The target is a type II toxin-antitoxin system MqsR family toxin from the Terrabacteria group.

Target sequence: MGFKSPIQEVERFLNTLQAVMGDPAFNVESDFILISKRKPPEEEYYSTPFTLLDLEFDVSDVVACIRSLSVGDYSETLFDKDNEQPPLLFVFGVNVKGKKVYIKVKVKQRLQAVVLCVSFHYARYRMNHPYR

Starting binder: GMTPEEAYQEAMARLLEMFDRGASLQELANFTWDFLAENLPDLSSSVDDFAGSYEPDEPLQELFLEVFESFLDEIDAREQ

Predicted structure:
Amino acid sequence: MGFKSPIQEVERFLNTLQAVMGDPAFNVESDFILISKRKPPEEEYYSTPFTLLDLEFDVSDVVACIRSLSVGDYSETLFDKDNEQPPLLFVFGVNVKGKKVYIKVKVKQRLQAVVLCVSFHYARYRMNHPYR
Amino acid sequence: GMTPEEAYQEAMARLLEMFDRGASLQELANFTWDFLAENLPDLSSSVDDFAGSYEPDEPLQELFLEVFESFLDEIDAREQ
Repeated sequence: MGFKSPIQEVERFLNTLQAVMGDPAFNVESDFILISKRKPPEEEYYSTPFTLLDLEFDVSDVVACIRSLSVGDYSETLFDKDNEQPPLLFVFGVNVKGKKVYIKVKVKQRLQAVVLCVSFHYARYRMNHPYR
Repeated sequence: GMTPEEAYQEAMARLLEMFDRGASLQELANFTWDFLAENLPDLSSSVDDFAGSYEPDEPLQELFLEVFESFLDEIDAREQ
């Protein structure tokens, strides 16, 4: 169950994401990680492998989607249990070729920041966009 | 079965070993997710709460982040 971050927090996250992915040192092969979420056969449509295959997307297409995220795409924020403060896990939904794609992304700060795309798959349910 | 703490410790040991053998961060992340999903089936269930949630929190993804981010911190501390 997620919550709604203030719009300023979403803007701050997107500014960070764009700065990391726009840095000349950013290398997709080492600094962008996509988790391939598999599903049982009855839910395969909402899996990462099916989504990428159906969209005919490779990793560079996923990166392009993430670079283009806007505040209007924002849906909700997730965080660790046990009353933890950030790091925040931000959820976005975008229409790609007429289908809603559920995107869950985080930036891990380190000497070379890593963009972790924890989810990239067709949305099972209608998504709410509080700032659209 | 394996407890989340046991899975954490085993995943960390395997990640460091794979890293020392030259695995890429993507390969290490894939291993971490798959290992946790396979060994913690109660956490790997896709739970869709349709009563006001579009995709619920996944305990598996929370543990994945704990493991993988701790691993990244560890290799950064090693300078290699």

Every structure and outcome here is computed, and none rests on a binding measurement.

## Mutant 1

F to I at position 50 with E to R at position 55 is predicted to be neutral. In the binder's loop, I50 still packs against target Y125, while R55 gives up the glutamate's contact with target Y102 and hydrogen bond to H121. Those seem dispensable, and the starting design remains the incumbent.

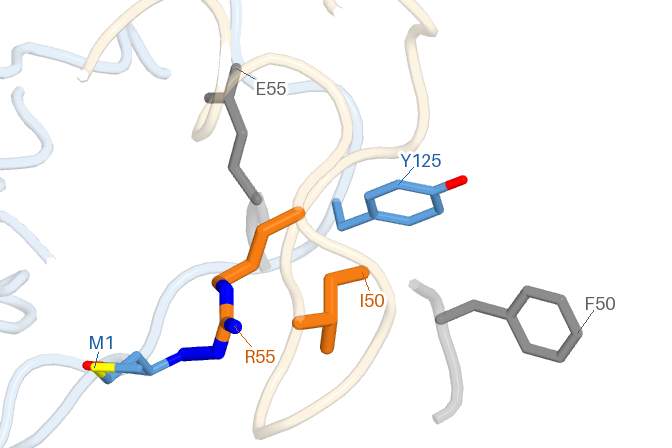
F50I and E55R near target M1 and Y125, with old side chains gray, new ones orange and target residues blue. Here and below, any dashes link polar atoms that lie close in one sampled model; only those that persist from model to model count as bonds in the text.

## Mutant 2

A to P at position 29 with D to L at position 57 ranks lower. P29 still meets target I33, but proline may strain helix 2. L57 trades a hydrogen bond to the target's M1 backbone for packing on L89, and the pose shifts. Either swap could be responsible.

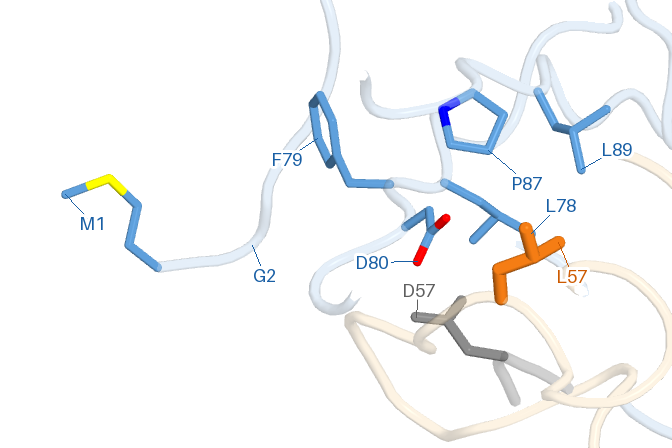
D57L with target M1, F79 and L89.

## Mutant 3

F to L at position 50 and D to S at position 73 leave the ranking about level. The binder's loop lets go of target Y125, and helix 3 loses a salt bridge to target K108, so neither contact looks essential here.

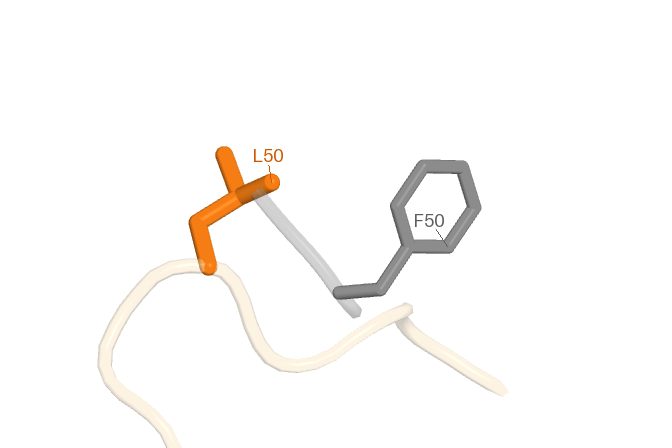
F50L, with no target residue close enough to draw.

## Mutant 4

D to E at position 48 plus Y to F at position 54 makes no predicted difference. E48 leaves both the packing on target R124 and the like charge of target E43, perhaps an even trade. F54 only grazes target Y125 and R126.

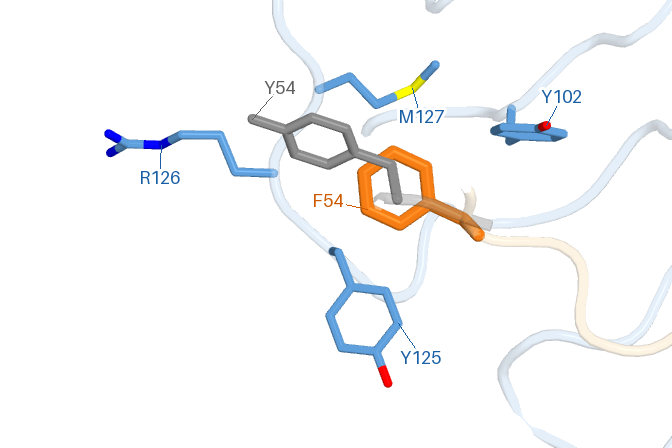
Y54F with target Y125 and R126.

## Mutant 5

A to D at position 29 brings a large predicted loss. The alanine sits on helix 2 against target I33, and with aspartate no reliable pose emerges. Pressing a carboxylate onto that hydrophobic side chain probably costs too much in desolvation.

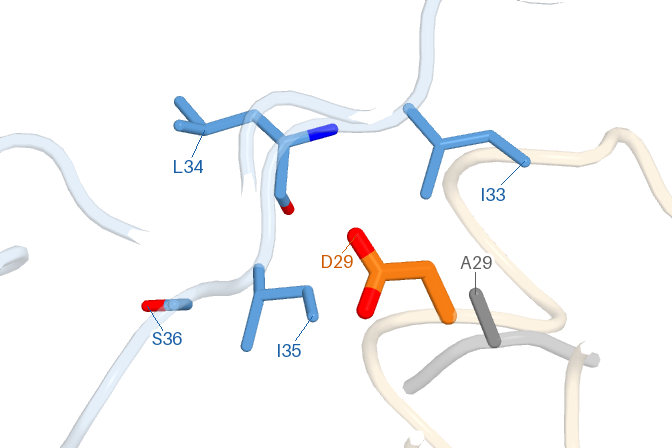
A29D with target I33, L34 and I35.

## Mutant 6

L to W at position 25 is disfavored by the calculation. The leucine only brushes the target, whereas tryptophan packs on its S30 and I33. Added contact does not explain a loss, though the indole may crowd this end of helix 2.

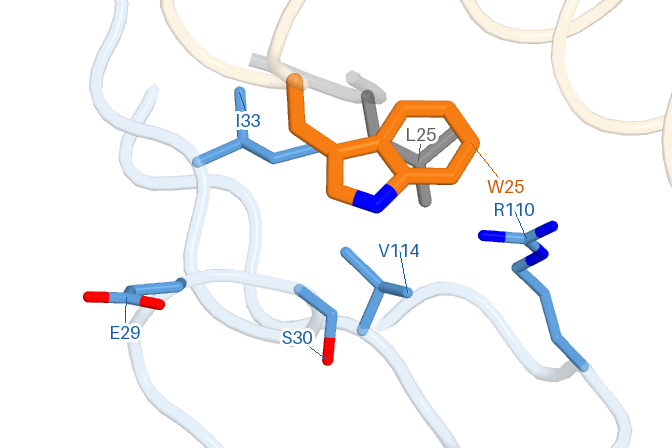
L25W with target S30 and I33.

## Mutant 7

E to D at position 69 with L to G at position 72 is predicted to be strongly deleterious. D69 keeps the salt bridges to target K106 and K108 but no longer packs against them, and binder F68 leaves target L116. Shorter reach and a glycine loosening helix 3 could both contribute.

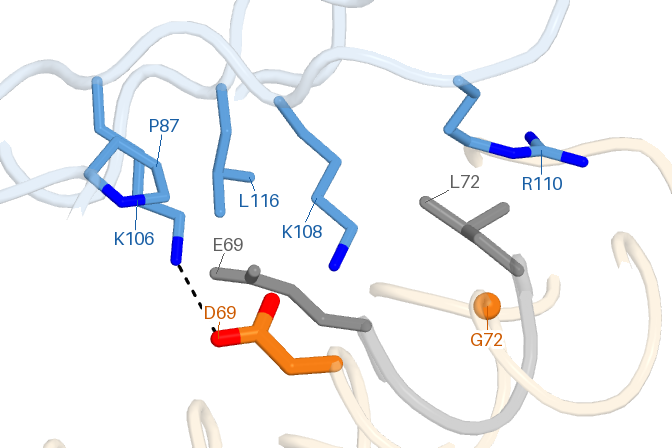
E69D and L72G with target K106, K108 and R110.

## Mutant 8

E to D at position 55 with F to H at position 68 ranks far lower. D55 moves from target Y102 and H121 to salt bridges with K37 and K104, which looks reasonable. The likelier culprit is the more polar H68, which hardly reaches target I33 and L116, where phenylalanine packs.

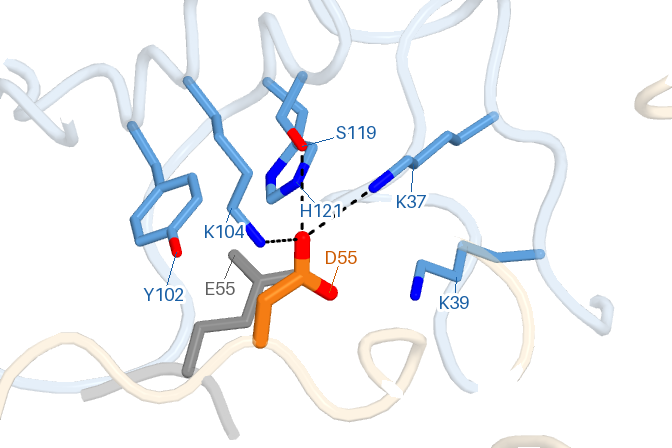
E55D with target K37, K104 and H121.

## Mutant 9

Y to F at position 54 with L to W at position 72 gives a predicted loss. F54 stays marginal. W72 packs on target I33, R110 and V114, far more than leucine does, but binder F68 loses target L116. Since F54 is tolerated in mutant 4, suspicion falls on the tryptophan's bulk.

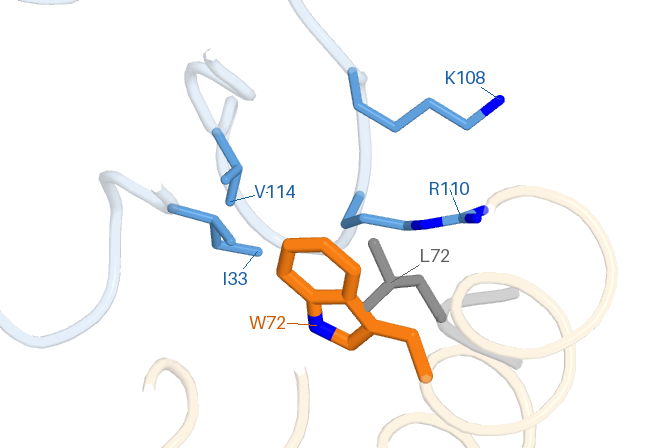
L72W with target I33, R110 and V114.

## Mutant 10

The calculation strongly disfavors E to H at position 55 with I to E at position 75. H55 holds no steady contact, E75 skims target M1 where isoleucine skims R110, and the binder docks differently. The local contacts do not say which swap drives this.

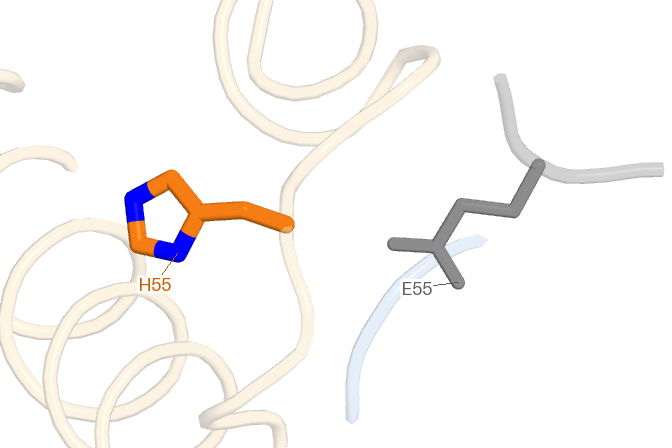
E55H, with no target residue within drawing range.

## Mutant 11

D to R at position 48 is predicted to be neutral. The arginine leaves target R124 and E43 and finds no lasting partner, so charge at this loop position appears to matter little.

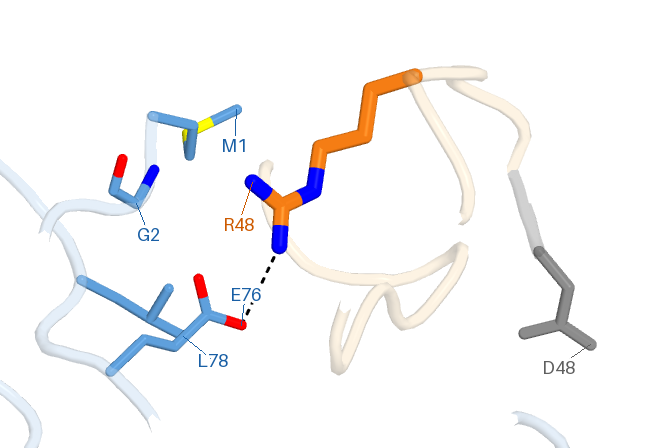
D48R with target M1, E76 and L78.

## Mutant 12

L to A at position 25 with E to D at position 55 yields a predicted gain and becomes the incumbent. A25 lies lightly against target S30 and I33, while D55 again exchanges target Y102 and H121 for salt bridges to K37 and K104. The pose shifts, bringing binder E58 onto target L78 and F79. Less bulk on helix 2 and better charge pairing may both help, but neither swap is tested alone.

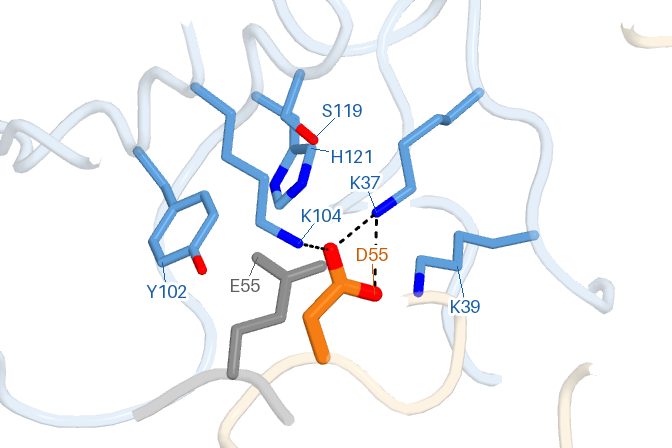
E55D with target K37, K39 and K104.

## Mutant 13

N to R at position 30 with L to I at position 72 ranks far below the new incumbent. R30 loses the asparagine's faint touch on target L34, and I72 packs on target K108 as well as R110. The pose shifts and binder Q26 and A29 come off target I33, which may be the real cost.

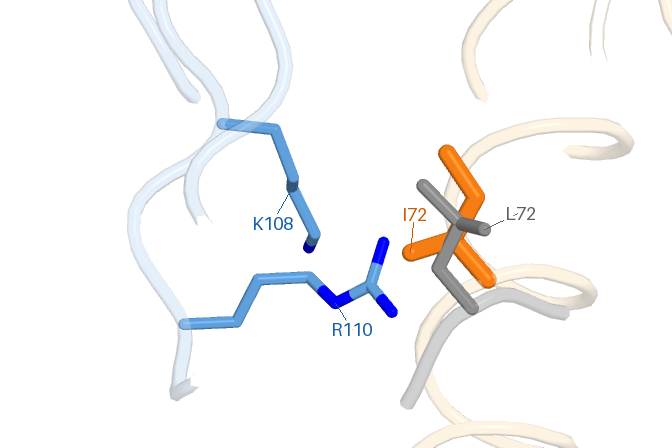
L72I with target K108 and R110.

## Mutant 14

L to D at position 65 produces a large predicted loss. From helix 3, leucine packs on target F79, L89 and K106, while aspartate scarcely touches the last two. Despite the nearby lysine, this spot evidently calls for a hydrophobic side chain.

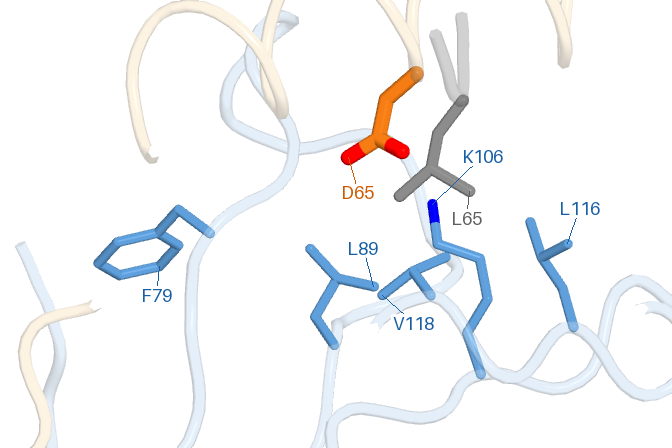
L65D with target F79, L89 and K106.

## Mutant 15

Y to Q at position 54 is predicted to be beneficial and is carried forward. Tyrosine only packs on target Y125. Glutamine packs on target Y102, A123 and Y125 and hydrogen-bonds to the backbone of R124 and Y125, while its own backbone bonds to target K39. Binder D55 also gains hydrogen bonds to target S119 and H121. The slim amide seems to anchor the loop in a way the ring cannot.

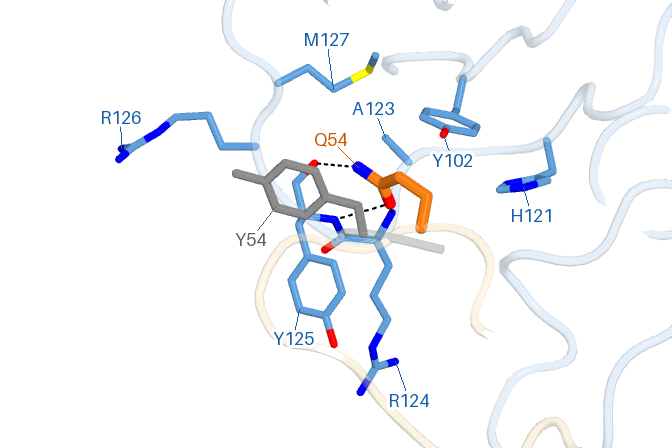
Y54Q with target Y102, A123, R124 and Y125.

## Mutant 16

Q to I at position 26 with L to A at position 72 is heavily disfavored. Isoleucine cannot make the glutamine's hydrogen bond to the target's L34 backbone, and A72 replaces packing on target R110 with a backbone hydrogen bond. Binder Q61 also loses its bonds to target V118 and S119, so the damage is hard to assign.

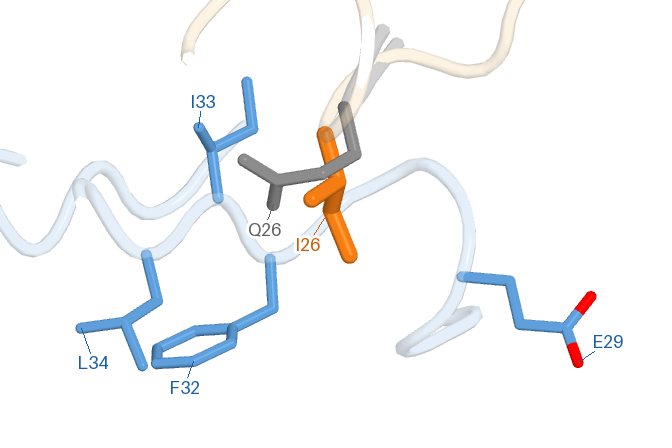
Q26I with target F32, I33 and L34.

## Mutant 17

D to Y at position 73 ranks far lower. The salt bridge to target K108 disappears and tyrosine finds no partner. Serine is tolerated here in mutant 3, on the earlier background, so lost charge may not be the whole story. Further away, binder E58 loses its salt bridge to target K104, and binder Q61 its bonds to target V118 and S119.

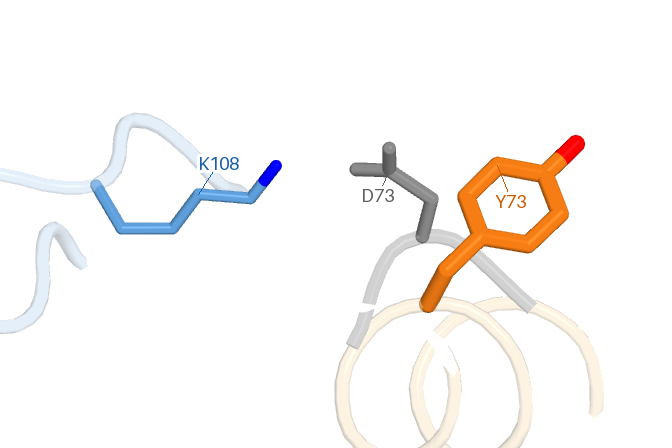
D73Y with target K108.

## Mutant 18

W to Y at position 33 with S to I at position 53 is favored by the calculation, and both swaps enter the incumbent. Y33 packs on target I35 and K37 just as tryptophan does, and I53, like serine, only brushes target Y125. Binder E58 regains packing on target L78, but the contacts otherwise leave the gain unexplained.

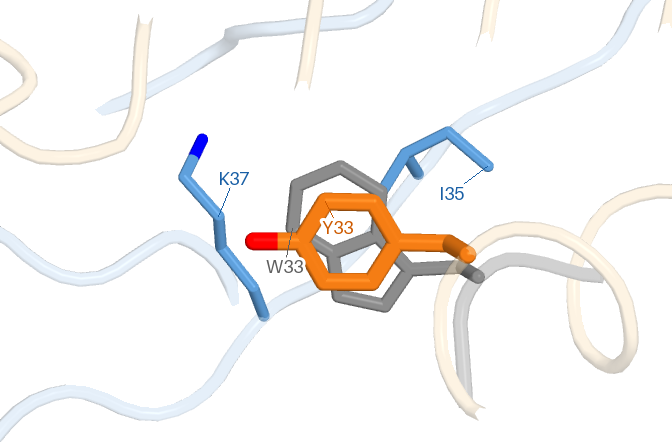
W33Y with target I35 and K37.

## Mutant 19

Q to Y at position 61 with E to I at position 62 is predicted to be deleterious. Y61 packs on target L89, K104 and V118 and keeps a hydrogen bond to K104, but forfeits those to S119 and the V118 backbone. I62 moves from target F79 to D80, and binder E58 loses its salt bridge to target K104. The added packing apparently fails to repay the lost polar contacts.

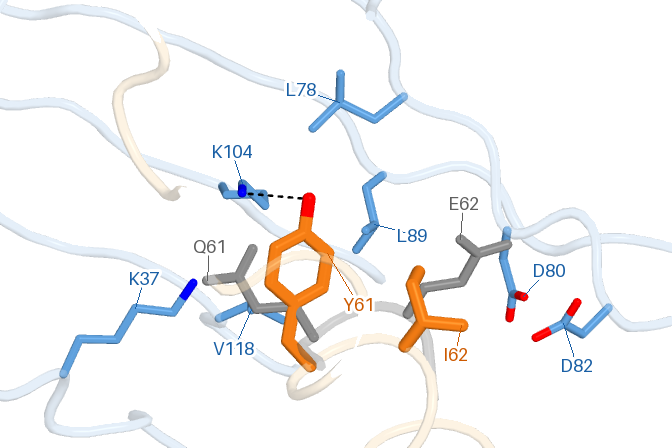
Q61Y and E62I with target D80, L89, K104 and V118.

## What the target wants

The best design is mutant 18, which ranks far above the start and has a confidently predicted interface. It carries A25, Y33, I53, Q54 and D55.

Final binder: GMTPEEAYQEAMARLLEMFDRGASAQELANFTYDFLAENLPDLSSSVDDFAGIQDPDEPLQELFLEVFESFLDEIDAREQ

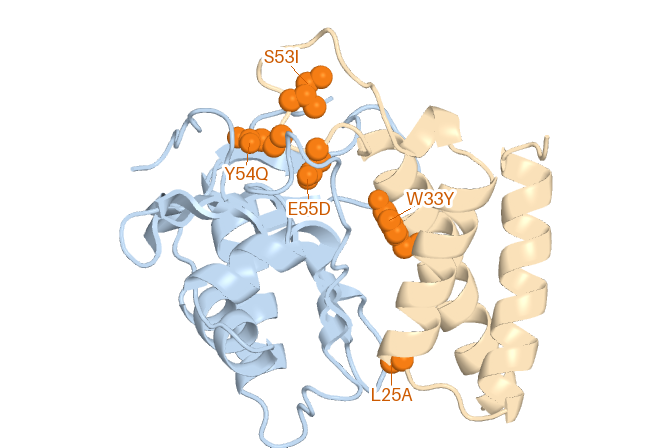
The final complex, with the target pale blue, the binder pale orange and side chains that differ from the start as orange spheres.

The predictions favor a hydrophobic center laid across the target's strands. Binder A29 rests on target I33, and binder Y33 and F64 on target I35, while binder L65 and F68 cover target L89 and L116. Aspartate at 29 or 65 is strongly disfavored.

Around this center, the models favor acids facing the target's basic residues. Binder D55, D57 and E58 meet target K37, K39 and K104, and binder E69, D73 and D76 meet target K106, K108 and R110. Glutamines at binder positions 26, 54 and 61 hydrogen-bond to the target backbone, with the clearest evidence for 54.

Extra bulk is best avoided at binder positions 25 and 73, and leucine is the safest choice at 72, although every replacement there comes paired with another swap. Binder positions 48 and 50 appear tolerant of change.